Mutating an antibody Fv against a Halogranum Amphi-Trp domain protein

The Fv covered a largely strand-built surface of the Amphi-Trp domain-containing protein from Halogranum, along with neighbouring loops and the C-terminal tail. All structures and binding changes came from a computational model of the interface, and none was measured.

Target: MSKVTTLGELDVFDHVRVLLTDDTEIEGRATAIDYVPDERLRLELRPRHSGVRYELSAEHGGSRWSPVRVRRCDTEADAVEWESLGNVGGVSVRPDTSASV

Starting Fv: VH: EVQLQESGPSLVKPSQTLSLTCSVTGDSNTYAVYSWIRKFPGNKLEYMGYIEDDGDTEYHPSLKSRISITRDTSKNQYYLQLNSVTTEDTATYYCARLTNMYWGQGTSVTVSS VL: DIVLTQSPATLSVTPGDSVSLSCRASQSIFRNLHWYQQKSHESPRLLIKYASKLESGIPSRFSGSGSGTDFTLSINSVETEDFGMYFCQQKRNERLTFGGGTKLEIK

In silico complex, binder last:
Amino acid sequence: MSKVTTLGELDVFDHVRVLLTDDTEIEGRATAIDYVPDERLRLELRPRHSGVRYELSAEHGGSRWSPVRVRRCDTEADAVEWESLGNVGGVSVRPDTSASV
Amino acid sequence: EVQLQESGPSLVKPSQTLSLTCSVTGDSNTYAVYSWIRKFPGNKLEYMGYIEDDGDTEYHPSLKSRISITRDTSKNQYYLQLNSVTTEDTATYYCARLTNMYWGQGTSVTVSS
Amino acid sequence: DIVLTQSPATLSVTPGDSVSLSCRASQSIFRNLHWYQQKSHESPRLLIKYASKLESGIPSRFSGSGSGTDFTLSINSVETEDFGMYFCQQKRNERLTFGGGTKLEIK
């Protein structure tokens, strides 16, 4: 599955680890998912014990998905300021092995 | 397989605190989020709130002043306390795992004098 | 909160009939709509996730469609075990909400 499909088909409350193309790792719980197949993706992650939020987003340009861009926002700041962190290189989700076999 | 079982009183008097327990077995997911959901006599379902794997909670605004959701990780149990109940709190209460939605059997609670 | 409106409130049918149940959201929830069945004295049973994905073990006579704000659960050739309550539920974000339900009953 593509990175976009893997991210778009997450469930709210799933824990996600994301490796950026520069090998930086971020993680957090999925708190909002706006996924339209073949059109766009927007996903918010909230890391544990942290004053930040991550936004992962991509658009489908008619033939292929753009890279999944990652931005970070400090949730303690009065003004919302998004800092670009680059692109997703890999995605890891802790699967629920007990439920759906 | 994840299994959830609710327990607690079936009758509570108005103004008292409703206390329920959810016992969980078979859950290997250490990031799972648990919740209480209730169904009123008219079949309306209401999400009440959740507790995260680290103990942080979020509550529905309409209940925030009188609800408490807690856990005991050593017993793998989750608890609901709802203070100052009225007859409008009469419902079937479900424990639920919000990660890949599992439901308990539900426990019927009547609030009556 | 995102309001889910289900219609009709009650649907009376004869086994063998085909039916459609509606769920409308007050704002776009994309494909984050799930359908549950609840029979008397039972916990909710997941039928359809993400608007159209049939859950394992659910009969193929059930199907779901829609996206955005308008969603439909369809049952082709209702069987006697299908009578009961049907709820839609959104999980676009952490504040889950449910529709008011449709009661499917025998005519």

Numbering ran sequentially along each chain. Binder residues are marked HC (heavy chain) or LC (light chain), and unmarked residues are the target's. Each variant was built on and compared with the template, the best design up to then.

1. Predicted binding after HC Leu98Val and HC Tyr102Phe was about the same, so the template stayed. In CDR-H3, the smaller HC Val98 still packed on Phe13. HC Tyr102 had only grazed the tail, and phenylalanine made no steady contact. HC Asn100 lost its hydrogen bond to Asp96 at no evident cost.

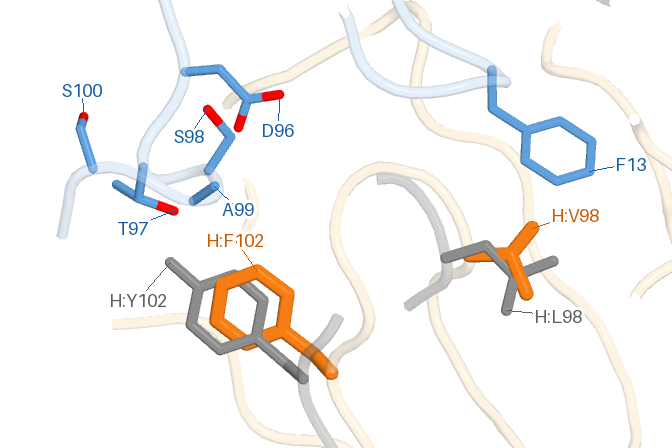
HC Leu98Val and HC Tyr102Phe with Phe13 and Asp96 to Ser100, showing old side chains in gray, new ones in orange and target residues in blue. Throughout, dashed lines are the polar contacts of just the one model drawn; the discussion ignores those that don't recur across predictions.

2. HC Tyr31Glu with HC Glu52Asp was predicted to bind better and became the template. HC Glu31 in CDR-H1 kept the tyrosine's packing on His15 and Arg94 and added a salt bridge to Arg94. In CDR-H2, the old glutamate had paired with Arg29, while HC Asp52 paired with Arg46 too. Acids plausibly suited this arginine-rich patch, though neither mutation was isolated.

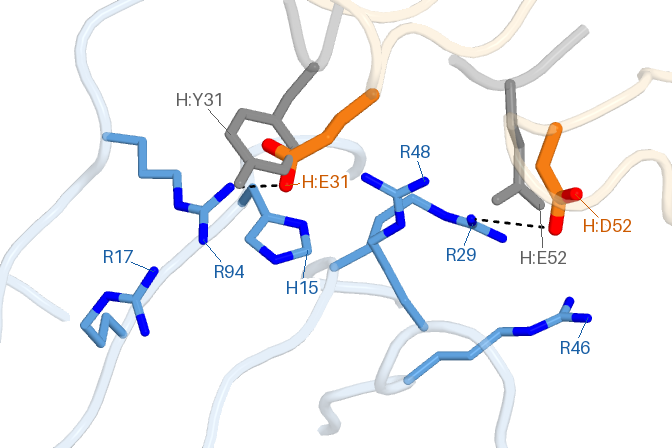
HC Tyr31Glu and HC Glu52Asp with His15, Arg29, Arg46 and Arg94.

3. Against the target, HC Asp27Tyr and HC Leu98Phe made for a far worse predicted binder. HC Tyr27 traded a hydrogen bond to Ser98 for contacts with Asp96 and Thr97. HC Phe98 touched Val12 as well as Phe13, but HC Val33 and HC Tyr50 lost contact with Arg29. The larger ring may have crowded the site around Phe13.

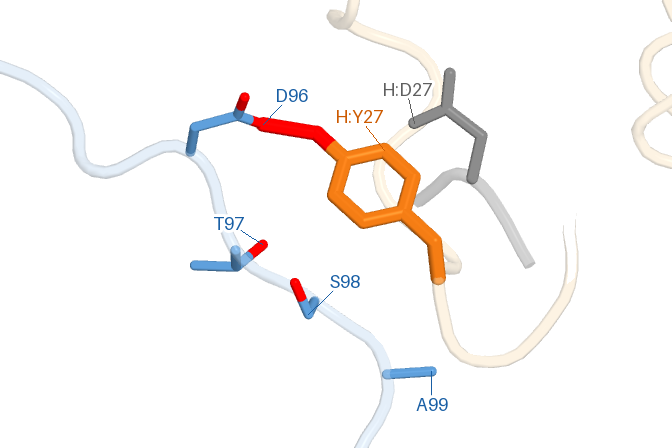
HC Asp27Tyr with Asp96 to Ala99.

4. Modelled binding after HC Glu31Trp, HC Tyr50Gln and LC Lys91His was essentially unchanged, and the template was kept. HC Trp31 gave up the Arg94 salt bridge but extended its packing to Asp96. HC Gln50 largely lost the tyrosine's hold on Phe13, Arg29 and Arg46. In CDR-L3, LC His91 replaced packing and an Asp11 salt bridge with a hydrogen bond. New contacts, including LC His34 to Asp11, may have compensated.

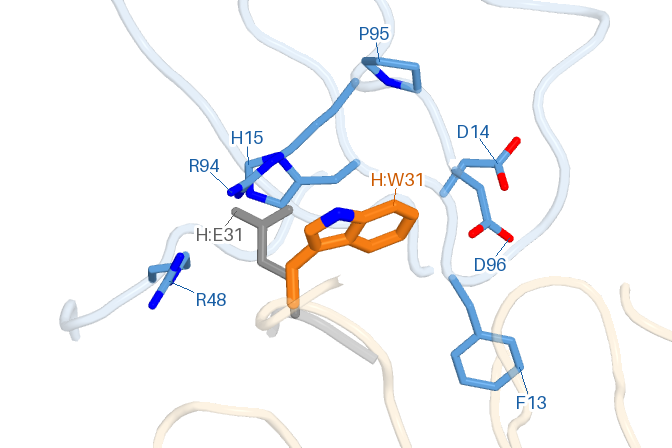
HC Glu31Trp with His15, Arg94 and Asp96.

5. HC Ser28Thr with HC Asp52Ser came out level with the template in the prediction and was not retained. HC Thr28 lost the serine's hydrogen bond to Thr97, and HC Ser52 lost the salt bridges to Arg29 and Arg46. Those pairings therefore seemed dispensable, perhaps because other CDR-H2 acids remained nearby.

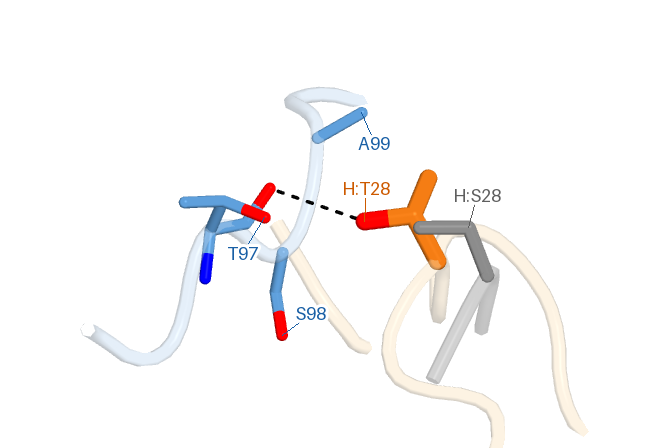
HC Ser28Thr with Thr97, Ser98 and Ala99.

6. LC Asn32Trp, LC Tyr50Val and LC Lys91Glu made for a far worse predicted binder, which the model could not place reliably. In the template, LC Asn32 had hydrogen-bonded to the Ile33 backbone, LC Tyr50 to the backbone from Glu9 to Asp11, and LC Lys91 had paired with Asp11. Lost hydrogen bonds, added bulk or an acid facing Asp11 could each have contributed.

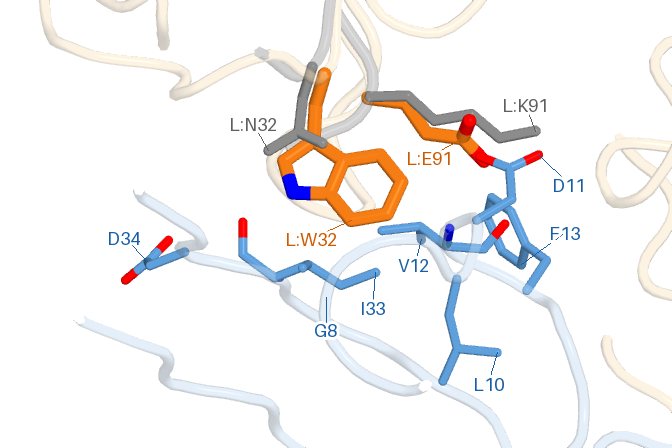
LC Lys91Glu and LC Asn32Trp laid onto the template's pose, with Asp11, Val12, Phe13 and Ile33.

7. Predicted binding after HC Asp27Thr and HC Asn100Trp was much weaker. HC Thr27 preserved the hydrogen bond to Ser98, whereas HC Trp100 lost the one to Asp96 and only brushed Asp11. That bond had vanished harmlessly in variant 1, so a bulky ring among acidic residues, or the missing charge at HC 27, seemed a likelier cause.

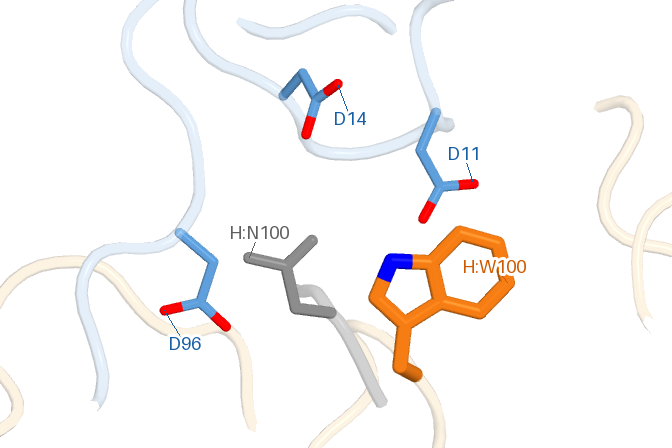
HC Asn100Trp with Asp11, Asp14 and Asp96.

8. HC Glu31Asp, HC Asp54Ser and LC Arg92Leu together were predicted to fall far below the template. HC Asp31 kept the Arg94 salt bridge and added Arg48. HC Ser54, however, lost the aspartate's hydrogen bonds to His49, and LC Leu92 lost both the Asp34 salt bridge and a backbone hydrogen bond with Ile33. These losses at separate sites probably outweighed the gain.

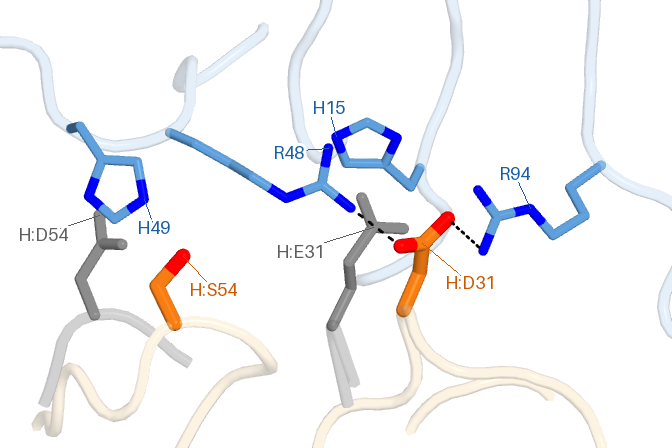
HC Glu31Asp and HC Asp54Ser with His15, Arg48, His49 and Arg94.

9. HC Glu31Arg, HC Asp52Asn and LC Phe30Trp made for a worse predicted binder. HC Arg31 hydrogen-bonded to His15 but set a positive charge beside Arg48 and Arg94. HC Asn52 lost the aspartate's salt bridges, and LC Trp30 in CDR-L1 shifted from Asp34 and Val36 to Glu9, Tyr35 and Pro37. Since neutral residues had been tolerated at HC 31 and HC 52, repulsion was a reasonable suspect.

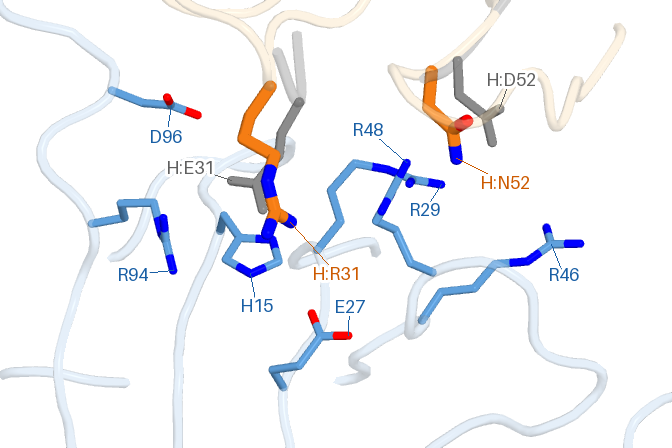
HC Glu31Arg and HC Asp52Asn with His15, Arg29, Arg46, Arg48 and Arg94.

10. Computed binding after LC Asn32Arg and LC Asn93Asp was stronger, and both were carried forward. LC Arg32 exchanged the hydrogen bond to the Ile33 backbone for packing on that residue, and reached the backbone of Gly8 and Leu10. LC Asp93 packed on Ala32 as before. The arginine's reach may have helped, but HC contacts with Arg29 and Arg46 also rearranged.

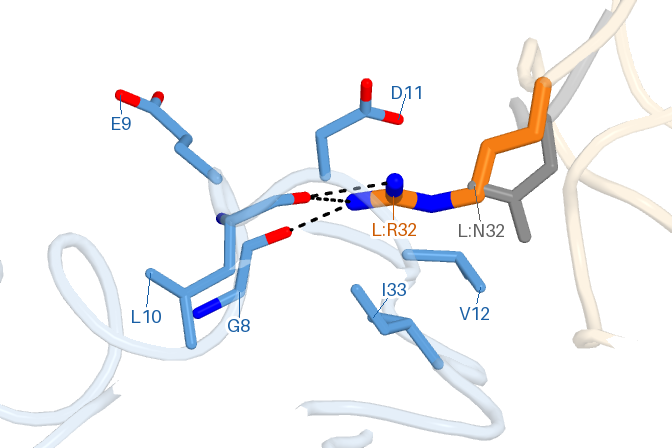
LC Asn32Arg with Gly8, Leu10 and Ile33.

11. HC Asp54Ala with LC Glu94Lys was predicted to be far worse than the new template. HC Ala54 still packed on Arg48 and His49 but lost the Arg48 salt bridge. LC Lys94 kept its contacts with Phe13 and Thr31, but lost a salt bridge to Arg53 and put a like charge near Arg46, from which several HC residues disengaged. With both positions still packed, charge was the likely problem.

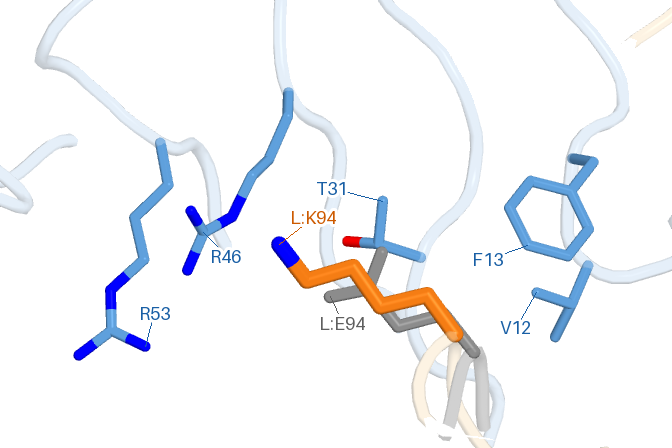
LC Glu94Lys with Phe13, Thr31, Arg46 and Arg53.

12. HC Val33Ile, HC Leu98Phe and LC Phe30Leu made for a far worse predicted binder with no dependable pose. HC Val33 and HC Leu98 had both packed on Phe13, and enlarging them together may have overfilled that site. LC Leu30 also removed the ring that had rested on Val36 and Pro37.

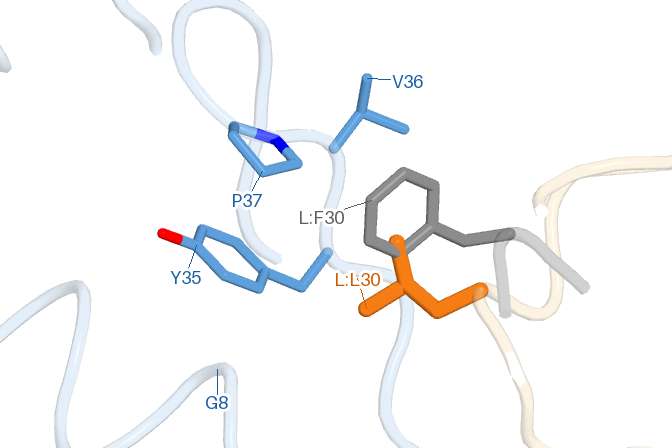
LC Phe30Leu with Tyr35, Val36 and Pro37.

13. Predicted binding after HC Tyr102Leu and LC Arg32Glu was about the same, leaving the template in place. HC 102 remained at the fringe of the tail. LC Glu32 lost the hydrogen bonds to Gly8 and Leu10 but still packed on Ile33, suggesting that a long, flexible side chain mattered more here than its charge.

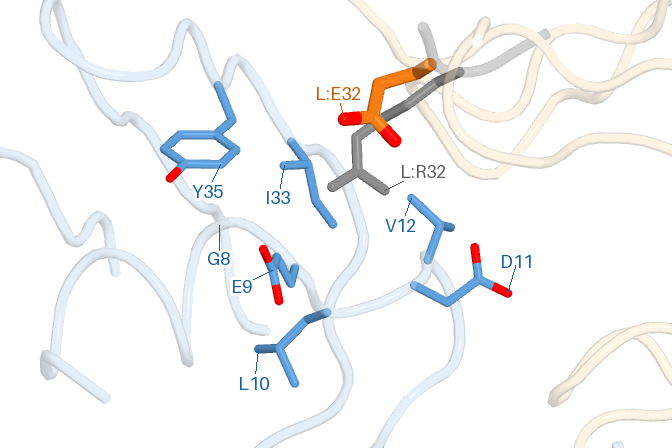
LC Arg32Glu with Gly8, Leu10 and Ile33.

14. HC Val33Ile, HC Tyr34Trp and LC Lys91Ala were together predicted to bind better, and this variant became the template. HC Ile33 packed on Phe13 and Arg29 as valine had, and HC 34 had no steady contact before or after. LC Ala91 surrendered the Asp11 salt bridge and nearly all the lysine's packing, while neighbouring LC Arg92 gained a salt bridge to Asp34. The contacts did not clearly explain the improvement.

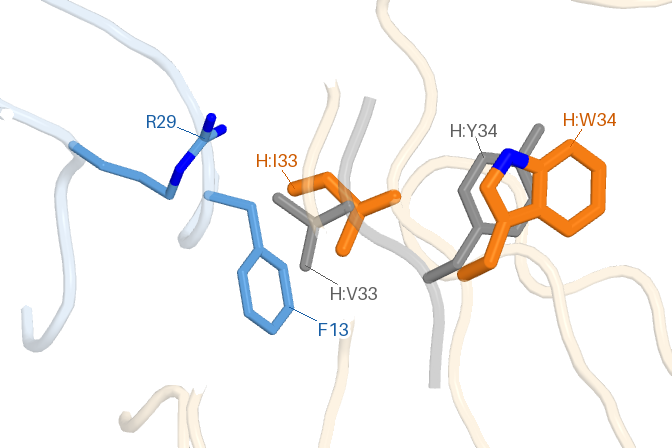
HC Val33Ile and HC Tyr34Trp with Phe13 and Arg29.

15. HC Asp53Trp and LC Glu94Leu made for a far worse predicted binder, whose position on the target was uncertain. HC Asp53 had paired with Arg29, and LC Glu94 with Arg46 while packing on Phe13 and Thr31. Hydrophobic replacements probably left those arginines poorly matched.

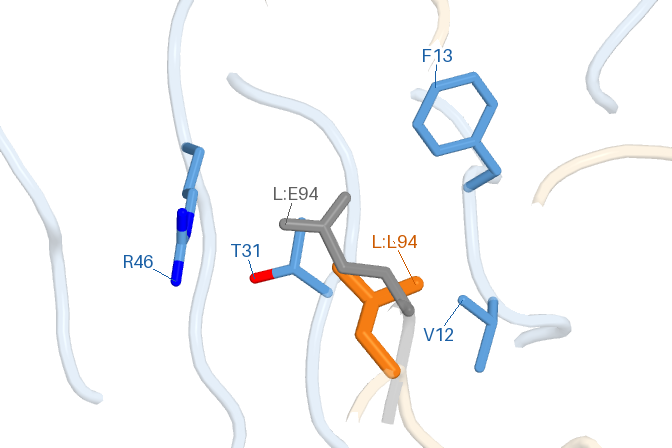
LC Glu94Leu with Phe13, Thr31 and Arg46.

16. Modelled binding after HC Ile33Tyr and HC Glu58Trp was much weaker. HC Tyr33 kept the packing on Phe13 and Arg29 and added a hydrogen bond to the Phe13 backbone. HC Trp58 lost the glutamate's packing and salt bridge with Arg46, and HC Tyr50 and HC Asp52 lost arginine contacts too. That disruption apparently outweighed the new bond.

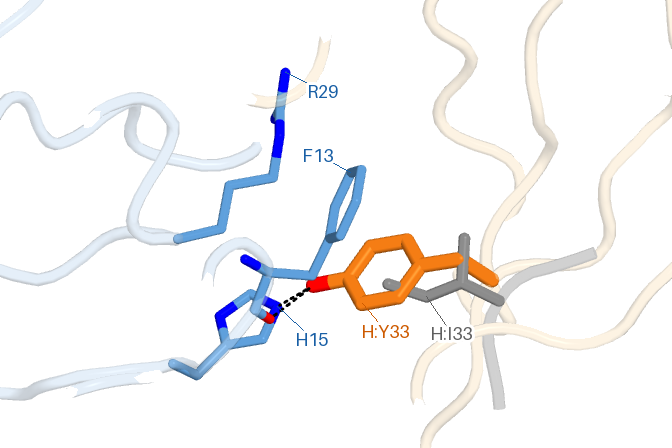
HC Ile33Tyr with Phe13, His15 and Arg29.

Variant 14 was the best design overall, predicted to bind far better than the start and with a confidently modelled interface. It carried HC Tyr31Glu, HC Val33Ile, HC Tyr34Trp, HC Glu52Asp, LC Asn32Arg, LC Lys91Ala and LC Asn93Asp.

Final Fv: VH: EVQLQESGPSLVKPSQTLSLTCSVTGDSNTEAIWSWIRKFPGNKLEYMGYIDDDGDTEYHPSLKSRISITRDTSKNQYYLQLNSVTTEDTATYYCARLTNMYWGQGTSVTVSS VL: DIVLTQSPATLSVTPGDSVSLSCRASQSIFRRLHWYQQKSHESPRLLIKYASKLESGIPSRFSGSGSGTDFTLSINSVETEDFGMYFCQQARDERLTFGGGTKLEIK

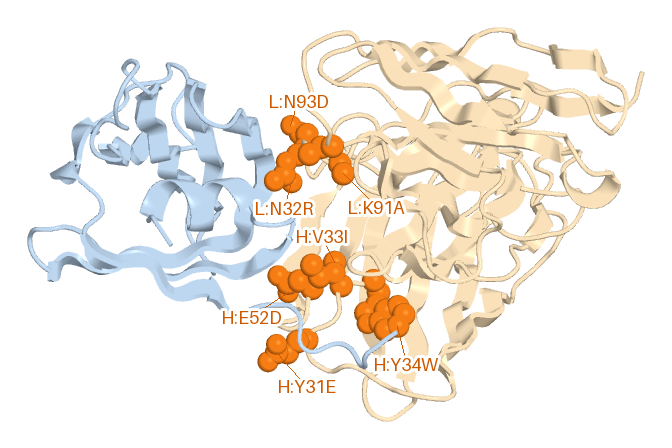
The final complex, with the target pale blue, the binder pale orange and side chains differing from the start as orange spheres.

The predictions favored a binder that surrounded Phe13 with moderately sized aliphatic residues at HC 33, HC 98 and LC 96, alongside HC Tyr50. They favored acids facing Arg29, Arg46 and Arg48, especially at HC 53, HC 54, HC 58 and LC 94, with HC 52 more forgiving. Along the strand from Ile33 to Val36, the preferred design had LC Arg92 pairing with Asp34, a long side chain at LC 32 and LC Phe30 on Val36 and Pro37. LC Tyr50 hydrogen-bonded to Asp11, and LC 91 needed no positive charge.

Because mutations always came in groups, these preferences remained inferences. The predictions argued against aromatic rings at HC 33, HC 98 or HC 100, positive charges at HC 31 or LC 94, an acid at LC 91, and hydrophobic replacements for the acids of CDR-H2 and LC 94.